The target was a response regulator receiver protein from Sediminispirochaeta, possibly a single domain of it.

Target sequence: MAQILIADDEIYVRDLIKRSLAHGPHSFFEASDGNETIRILEEYPVDLLIIDMVMPHKGGLETLMDLRLKNENLKVIAITGKISTDRDSMKGLARQFHIDAVFEKPFDIFEFTQSVESLLEK

Starting minibinder sequence: SREIRRTFRKIARKLHKVNKLVRKLEKTPVKEQRELVKQLKRVAKKLRRIAKKTDDPKILKMVNAALAFIIMVLENVEAEQAQQ

Backbone model:
């Protein structure tokens, strides 16, 4: 039973993620940019943030910086488009921002779903 | 502290510019991306300068993460250019 925030400006991506997780006992919040993401996190209990690194107005990396300054115990999955996801660069980014997993768009929805459920079990 | 917060705001402004540049790269043909790549490299240089002026571990973590992101973007651009 988890509260999940999906931050991505593409409605199609948010719907895909929600449908892929619909069989689990999860509630969903949605945001279309980093400013809305922060507002929701300030108002509601969220267990997992799924965040696009590149969004209008405020992107995911700037948003994650703001969140880590608040020392929150928040699990994060990052989604990336149009960037390299080679293993060394990806590991470096994840370590520095405490990102629990990184997925490149387009991502395998089955692998994504398994990663979400595995992370929420911890 | 007030100085640490000011430095984080400088980093945030750089990340804001990186986000805009990457969004523009997504809309720009690979052969026309040279100027955007130069601007990304300039942002990376400014971030390294911030890192050289401080011992604060939180600032260094943020700068290193920002640099890692820029490197990932630049590597993707280079890979796409090599496929042309």

None of these binders was made or assayed, so all structures and binding effects are predictions.

The first candidate was Ile11Arg, in the binder's first helix, where the isoleucine rested against the target's Met65. It was predicted to fall far short of the starting design, which was kept. The arginine only grazed the target's Asp66, and binder Leu15 lost touch with target Leu61. Trading a hydrophobic contact for a poorly paired charge probably cost more than a new salt bridge from binder Arg23 to target Asp9 repaid.

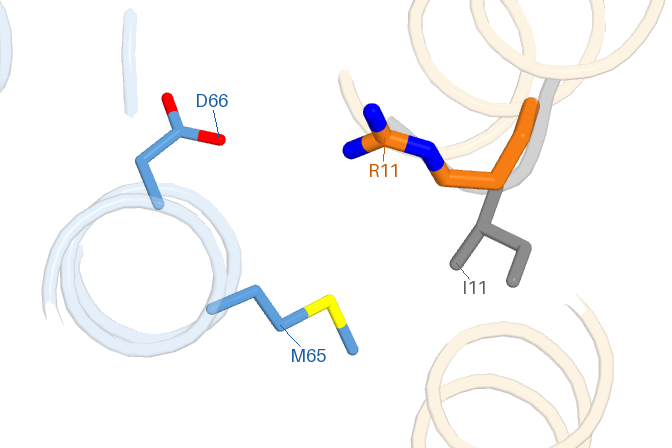
Ile11Arg, with the old side chain in gray, the new one in orange and the target's Met65 and Asp66 in blue. Throughout, dashed lines are the polar contacts of just the one model drawn; the discussion ignores those that don't recur across predictions.

Leu15Ala+Ala79Glu changed a leucine that lay against the target's Leu61, Glu62 and Met65, and a third-helix alanine with no lasting target contact. In the modelled complex, this candidate bound more favorably and became the best design so far. Ala15 kept the leucine's partners, Glu79 hydrogen-bonded to target Ser84, and binder Ala68 now met target Leu93. A closer fit, the added hydrogen bond or both may have helped.

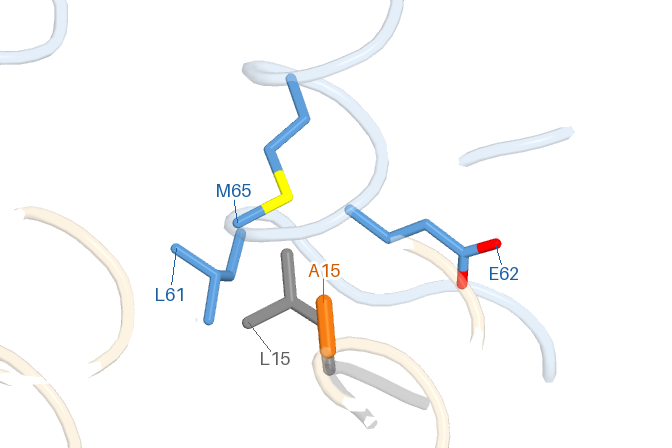
Leu15Ala beside the target's Leu61, Glu62 and Met65.

Ala68Ser added a hydroxyl where the binder touched the target's Leu93. Predicted affinity was similar to that of the best design so far, and the change was not kept. The serine touched the same leucine, suggesting that either small side chain fitted.

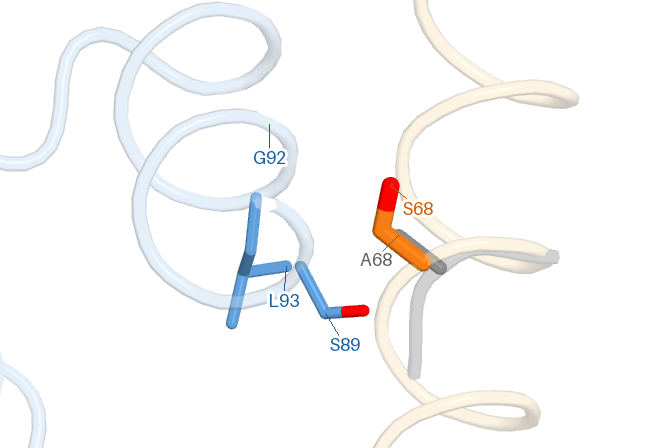
Ala68Ser with the target's Ser89, Gly92 and Leu93.

Ala15Glu+Glu26Leu replaced the alanine facing the target's Leu61, Glu62 and Met65, and a glutamate that brushed its Val54 and Gly81. Binding was expected to fall sharply, and the pair was dropped. The binder could not be placed reliably on the target. Glu15 would plausibly have crowded a negative charge between hydrophobic residues and another glutamate, though its effect was not isolated.

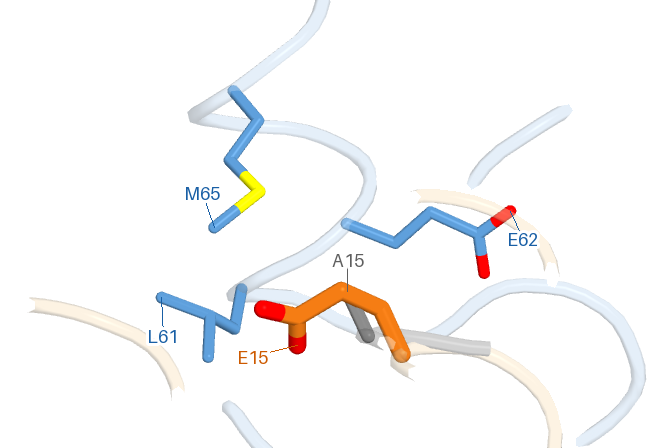
Ala15Glu with the target's Leu61, Glu62 and Met65.

Asn76Tyr changed an asparagine that hydrogen-bonded to the backbone of target Lys82 and lay against that residue, Ile83 and Ser84. The prediction was a probable wash, so the asparagine stayed. Tyrosine still touched the target's Lys82 and Ile83 but lost the hydrogen bond and the Ser84 contact, for which its larger surface may have compensated.

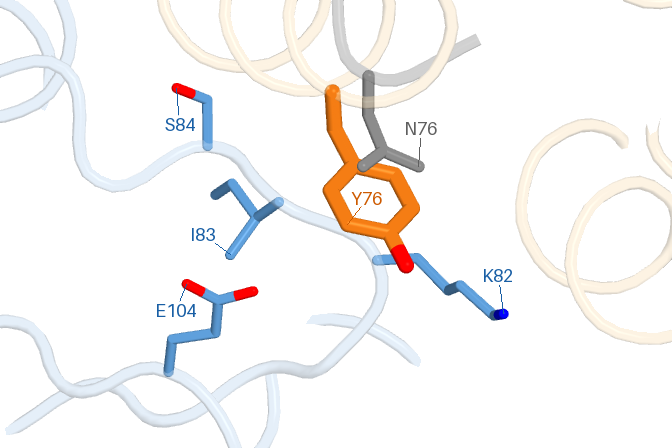
Asn76Tyr near the target's Lys82, Ile83, Ser84 and Glu104.

Arg23Gly removed a side chain that ran along the target's Val54 and Pro56. Weaker binding was computed, and the arginine was retained. Glycine scarcely reached target Val54, and binder Phe69 lost contact with target Leu61. The missing side-chain contact was a likely cause, perhaps along with glycine's tendency to loosen a helix.

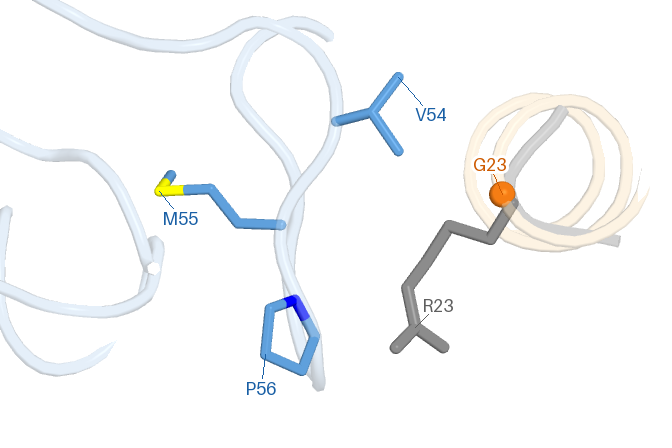
Arg23Gly beside the target's Val54, Met55 and Pro56.

Phe8Leu+Arg23Lys changed the first-helix residues touching, respectively, the target's Leu69 and its Val54 and Pro56. The candidate was predicted to match the best design so far and was set aside. Both new residues kept those partners, and Lys23 also reached target Met55. Leucine apparently supplied enough hydrophobic surface, while lysine's long hydrocarbon stem could stand in for arginine's.

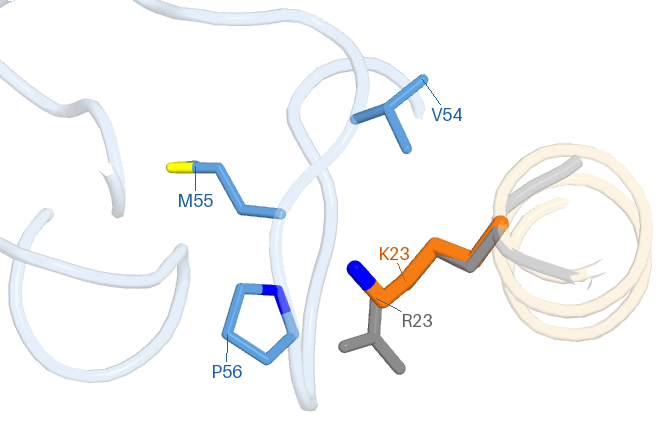
Arg23Lys beside the target's Val54, Met55 and Pro56.

In Asn19Glu+Phe69Tyr, the old asparagine had hydrogen-bonded to the backbone of target Met55 and touched Gly59, while the phenylalanine had sat among the target's Met53, Leu61 and Leu93. The variant bound far less favorably in simulation, and neither change was carried forward. No dependable arrangement of the complex emerged. Glutamate cannot donate a hydrogen bond as asparagine can, which offered one explanation, but the two changes could not be judged separately.

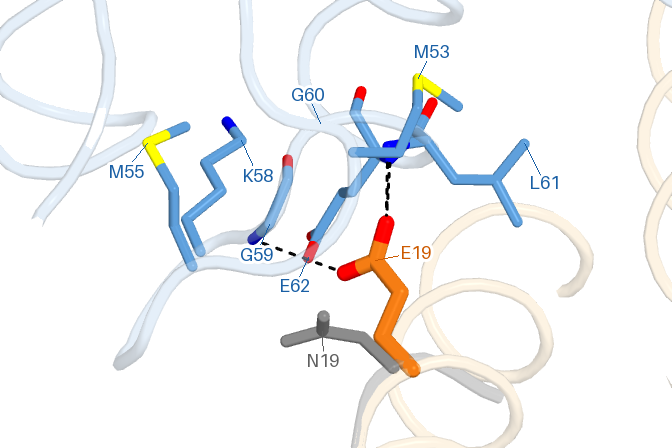
Asn19Glu with the target's Met53, Met55 and Lys58 through Glu62.

Ile71Tyr+Asn76Ser changed an isoleucine that skimmed the target's Ser89 and the asparagine on its Lys82 to Ser84 loop. Modelled affinity was about the same, leaving the best design so far in place. Tyr71 found no stable partner, while Ser76 kept the hydrogen bond to the target's Lys82 backbone and the contact with its Ile83. A small polar residue seemed sufficient at binder position 76.

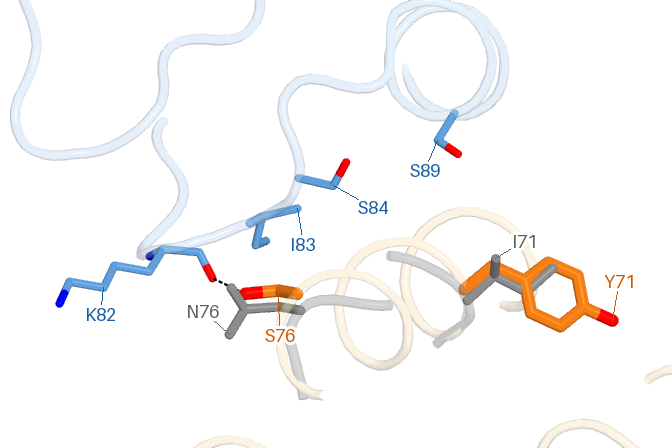
Ile71Tyr+Asn76Ser with the target's Lys82, Ile83, Ser84 and Ser89.

Glu79Thr shortened the side chain that hydrogen-bonded to the target's Ser84. Binding was expected to hold, and the glutamate stayed. Threonine made no persistent contact, so that bond probably contributed little. This hinted that Leu15Ala had mattered more in the earlier pair.

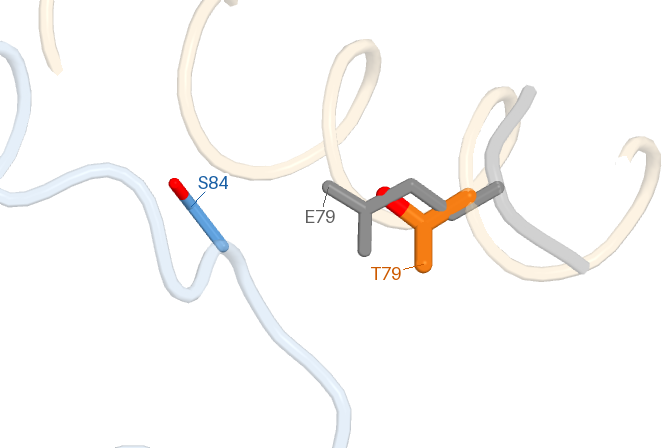
Glu79Thr and the target's Ser84.

Ile71Ser put a small polar residue where the binder lightly touched the target's Ser89. It was predicted to make little difference and was not adopted. Like tyrosine before it, serine had no regular contact with the target, as would suit a position at the edge of the interface.

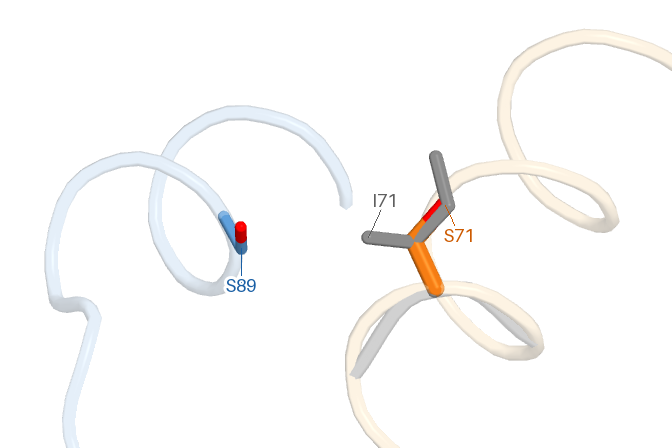
Ile71Ser and the target's Ser89.

Ala12Lys lengthened a first-helix residue that only just reached the target's Glu62. Tighter binding was computed, making this the best design so far. The lysine lay along target Glu62 and formed a salt bridge with target Asp66, and binder Glu80 paired with target Lys82. A long, positive side chain probably suited the two acids, which sat a turn apart on the target's helix.

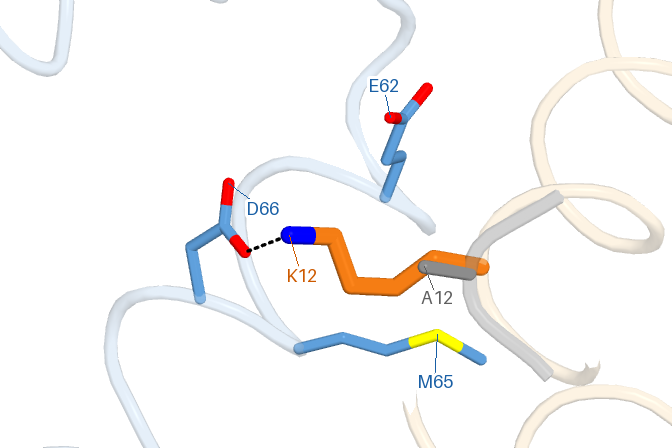
Ala12Lys with the target's Glu62, Met65 and Asp66.

His16Lys+Asn19Ala changed a histidine that hydrogen-bonded to the target's Glu62 and His57 backbone, and the asparagine that met its Met55 backbone and Gly59. The pair was predicted to underperform the best design so far by a wide margin and was discarded. Lys16 kept the backbone bond and formed a salt bridge with target Glu62, whereas Ala19 lost the asparagine's contacts and touched target Val54 instead. That made position 19 the likelier source of the loss, without proving it.

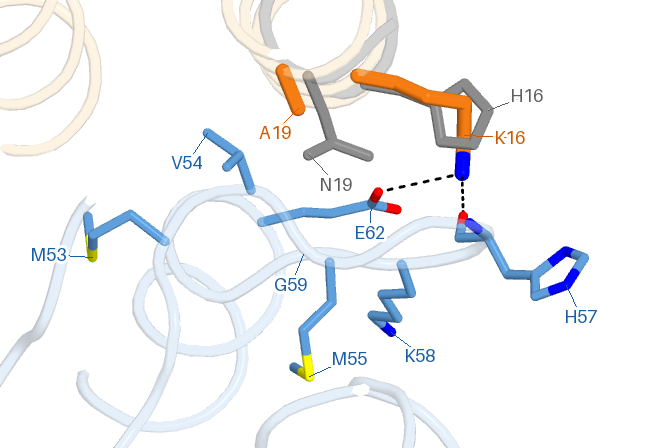
His16Lys+Asn19Ala with target residues including Val54, Met55, His57, Gly59 and Glu62.

Lys61Met+Phe69Tyr changed a third-helix lysine lying against the target's Gln96 and the ring among its Met53, Leu61 and Leu93. Simulated binding was more favorable, and both changes joined the best design so far. Each new residue kept its predecessor's partners. Nearby, binder Ile71 settled against target Ser89, while binder Met72 gained the target's Thr80 but lost its Ser89 and a backbone hydrogen bond to its Ser84. These mixed shifts did not clearly explain the gain. Tyr69 could evidently be accommodated, however, which pointed to Asn19Glu as the problem in the earlier pairing.

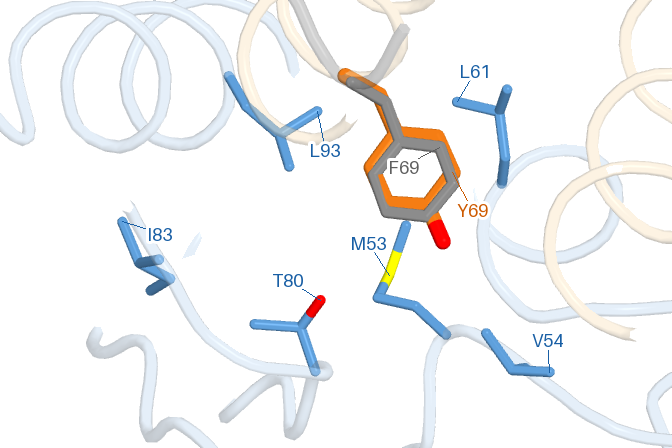
Phe69Tyr among the target's Met53, Val54, Leu61, Thr80, Ile83 and Leu93.

Lys12Asp+Asn64Phe changed the lysine that touched the target's Glu62, paired with its Asp66 and lay near its Lys58, along with an asparagine resting on target Gln96. Predicted affinity was far lower, and the candidate was dropped. Its position on the target was too uncertain to assign contacts. Aspartate would probably have turned the salt bridge into repulsion, though the bulky Phe64 may also have contributed.

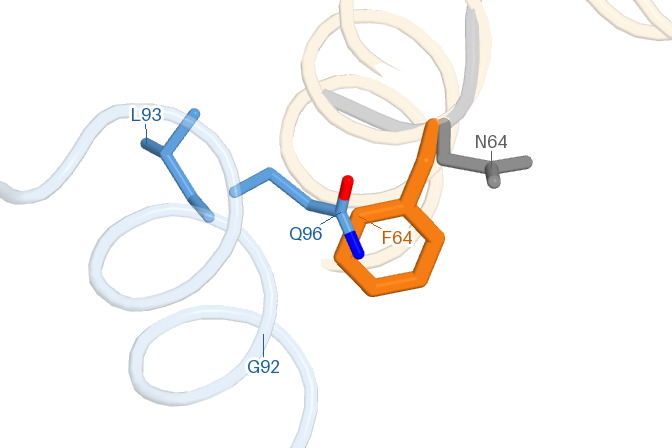
Asn64Phe, with the variant laid onto the earlier design's pose, near the target's Gly92, Leu93 and Gln96.

Asn19Trp+Glu26Gln replaced the asparagine at the target's Met55 backbone and Gly59, and a glutamate now touching its Val54. Binding was expected to drop steeply, and neither change was kept. The calculation gave no trustworthy bound structure. Tryptophan was probably too large to take asparagine's place against the loop, although the milder Glu26Gln was not tried alone.

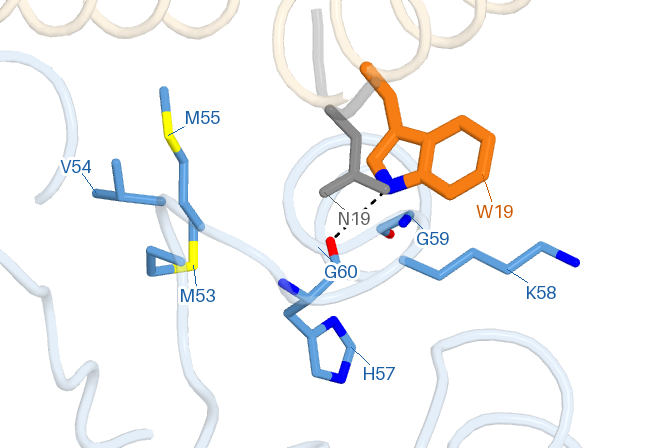
Asn19Trp with the target's Met53 through Met55 and His57 through Gly60.

The best design overall carried Ala12Lys+Leu15Ala+Lys61Met+Phe69Tyr+Ala79Glu. It was predicted to bind far better than the starting design, with a confidently modelled interface.

Final sequence: SREIRRTFRKIKRKAHKVNKLVRKLEKTPVKEQRELVKQLKRVAKKLRRIAKKTDDPKILMMVNAALAYIIMVLENVEEEQAQQ

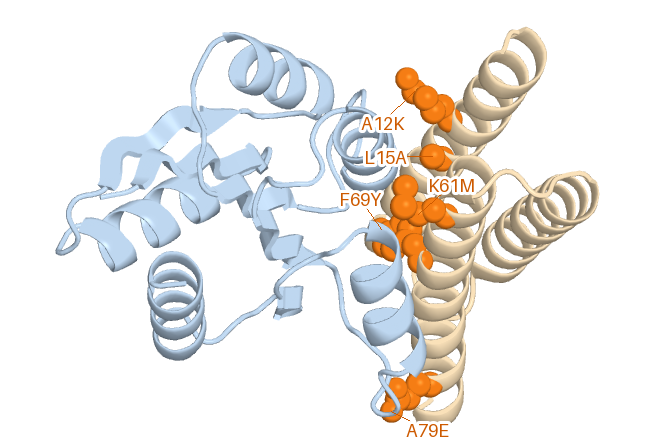
The final complex, with the target in pale blue, the binder in pale orange and side chains that differ from the start as orange spheres.

Against this target, the predictions favored an interface carried by the binder's first and third helices. On the first, they favored hydrophobic residues at positions 8 and 11 for the target's Leu69 and Met65, a lysine at 12 for its Glu62 and Asp66, and probably a small, uncharged residue at 15. The target's Val54 to Gly59 loop appeared to want a hydrogen-bonding side chain at binder position 16, asparagine at 19 and a long side chain, arginine or lysine, at 23.

On the third helix, the favored design set an aromatic ring at 69 against the target's Met53, Leu61 and Leu93, with tyrosine preferred when accompanied by methionine at binder position 61. Binder Met72 covered the target's Thr80, Ile83 and Met90 but was never varied, while binder positions 68, 71, 76 and 79 tolerated the changes tried. The predictions argued against arginine at 11 and glycine at 23 and, on the evidence of paired changes only, against acidic residues at 12 or 15 and against replacing the binder's Asn19.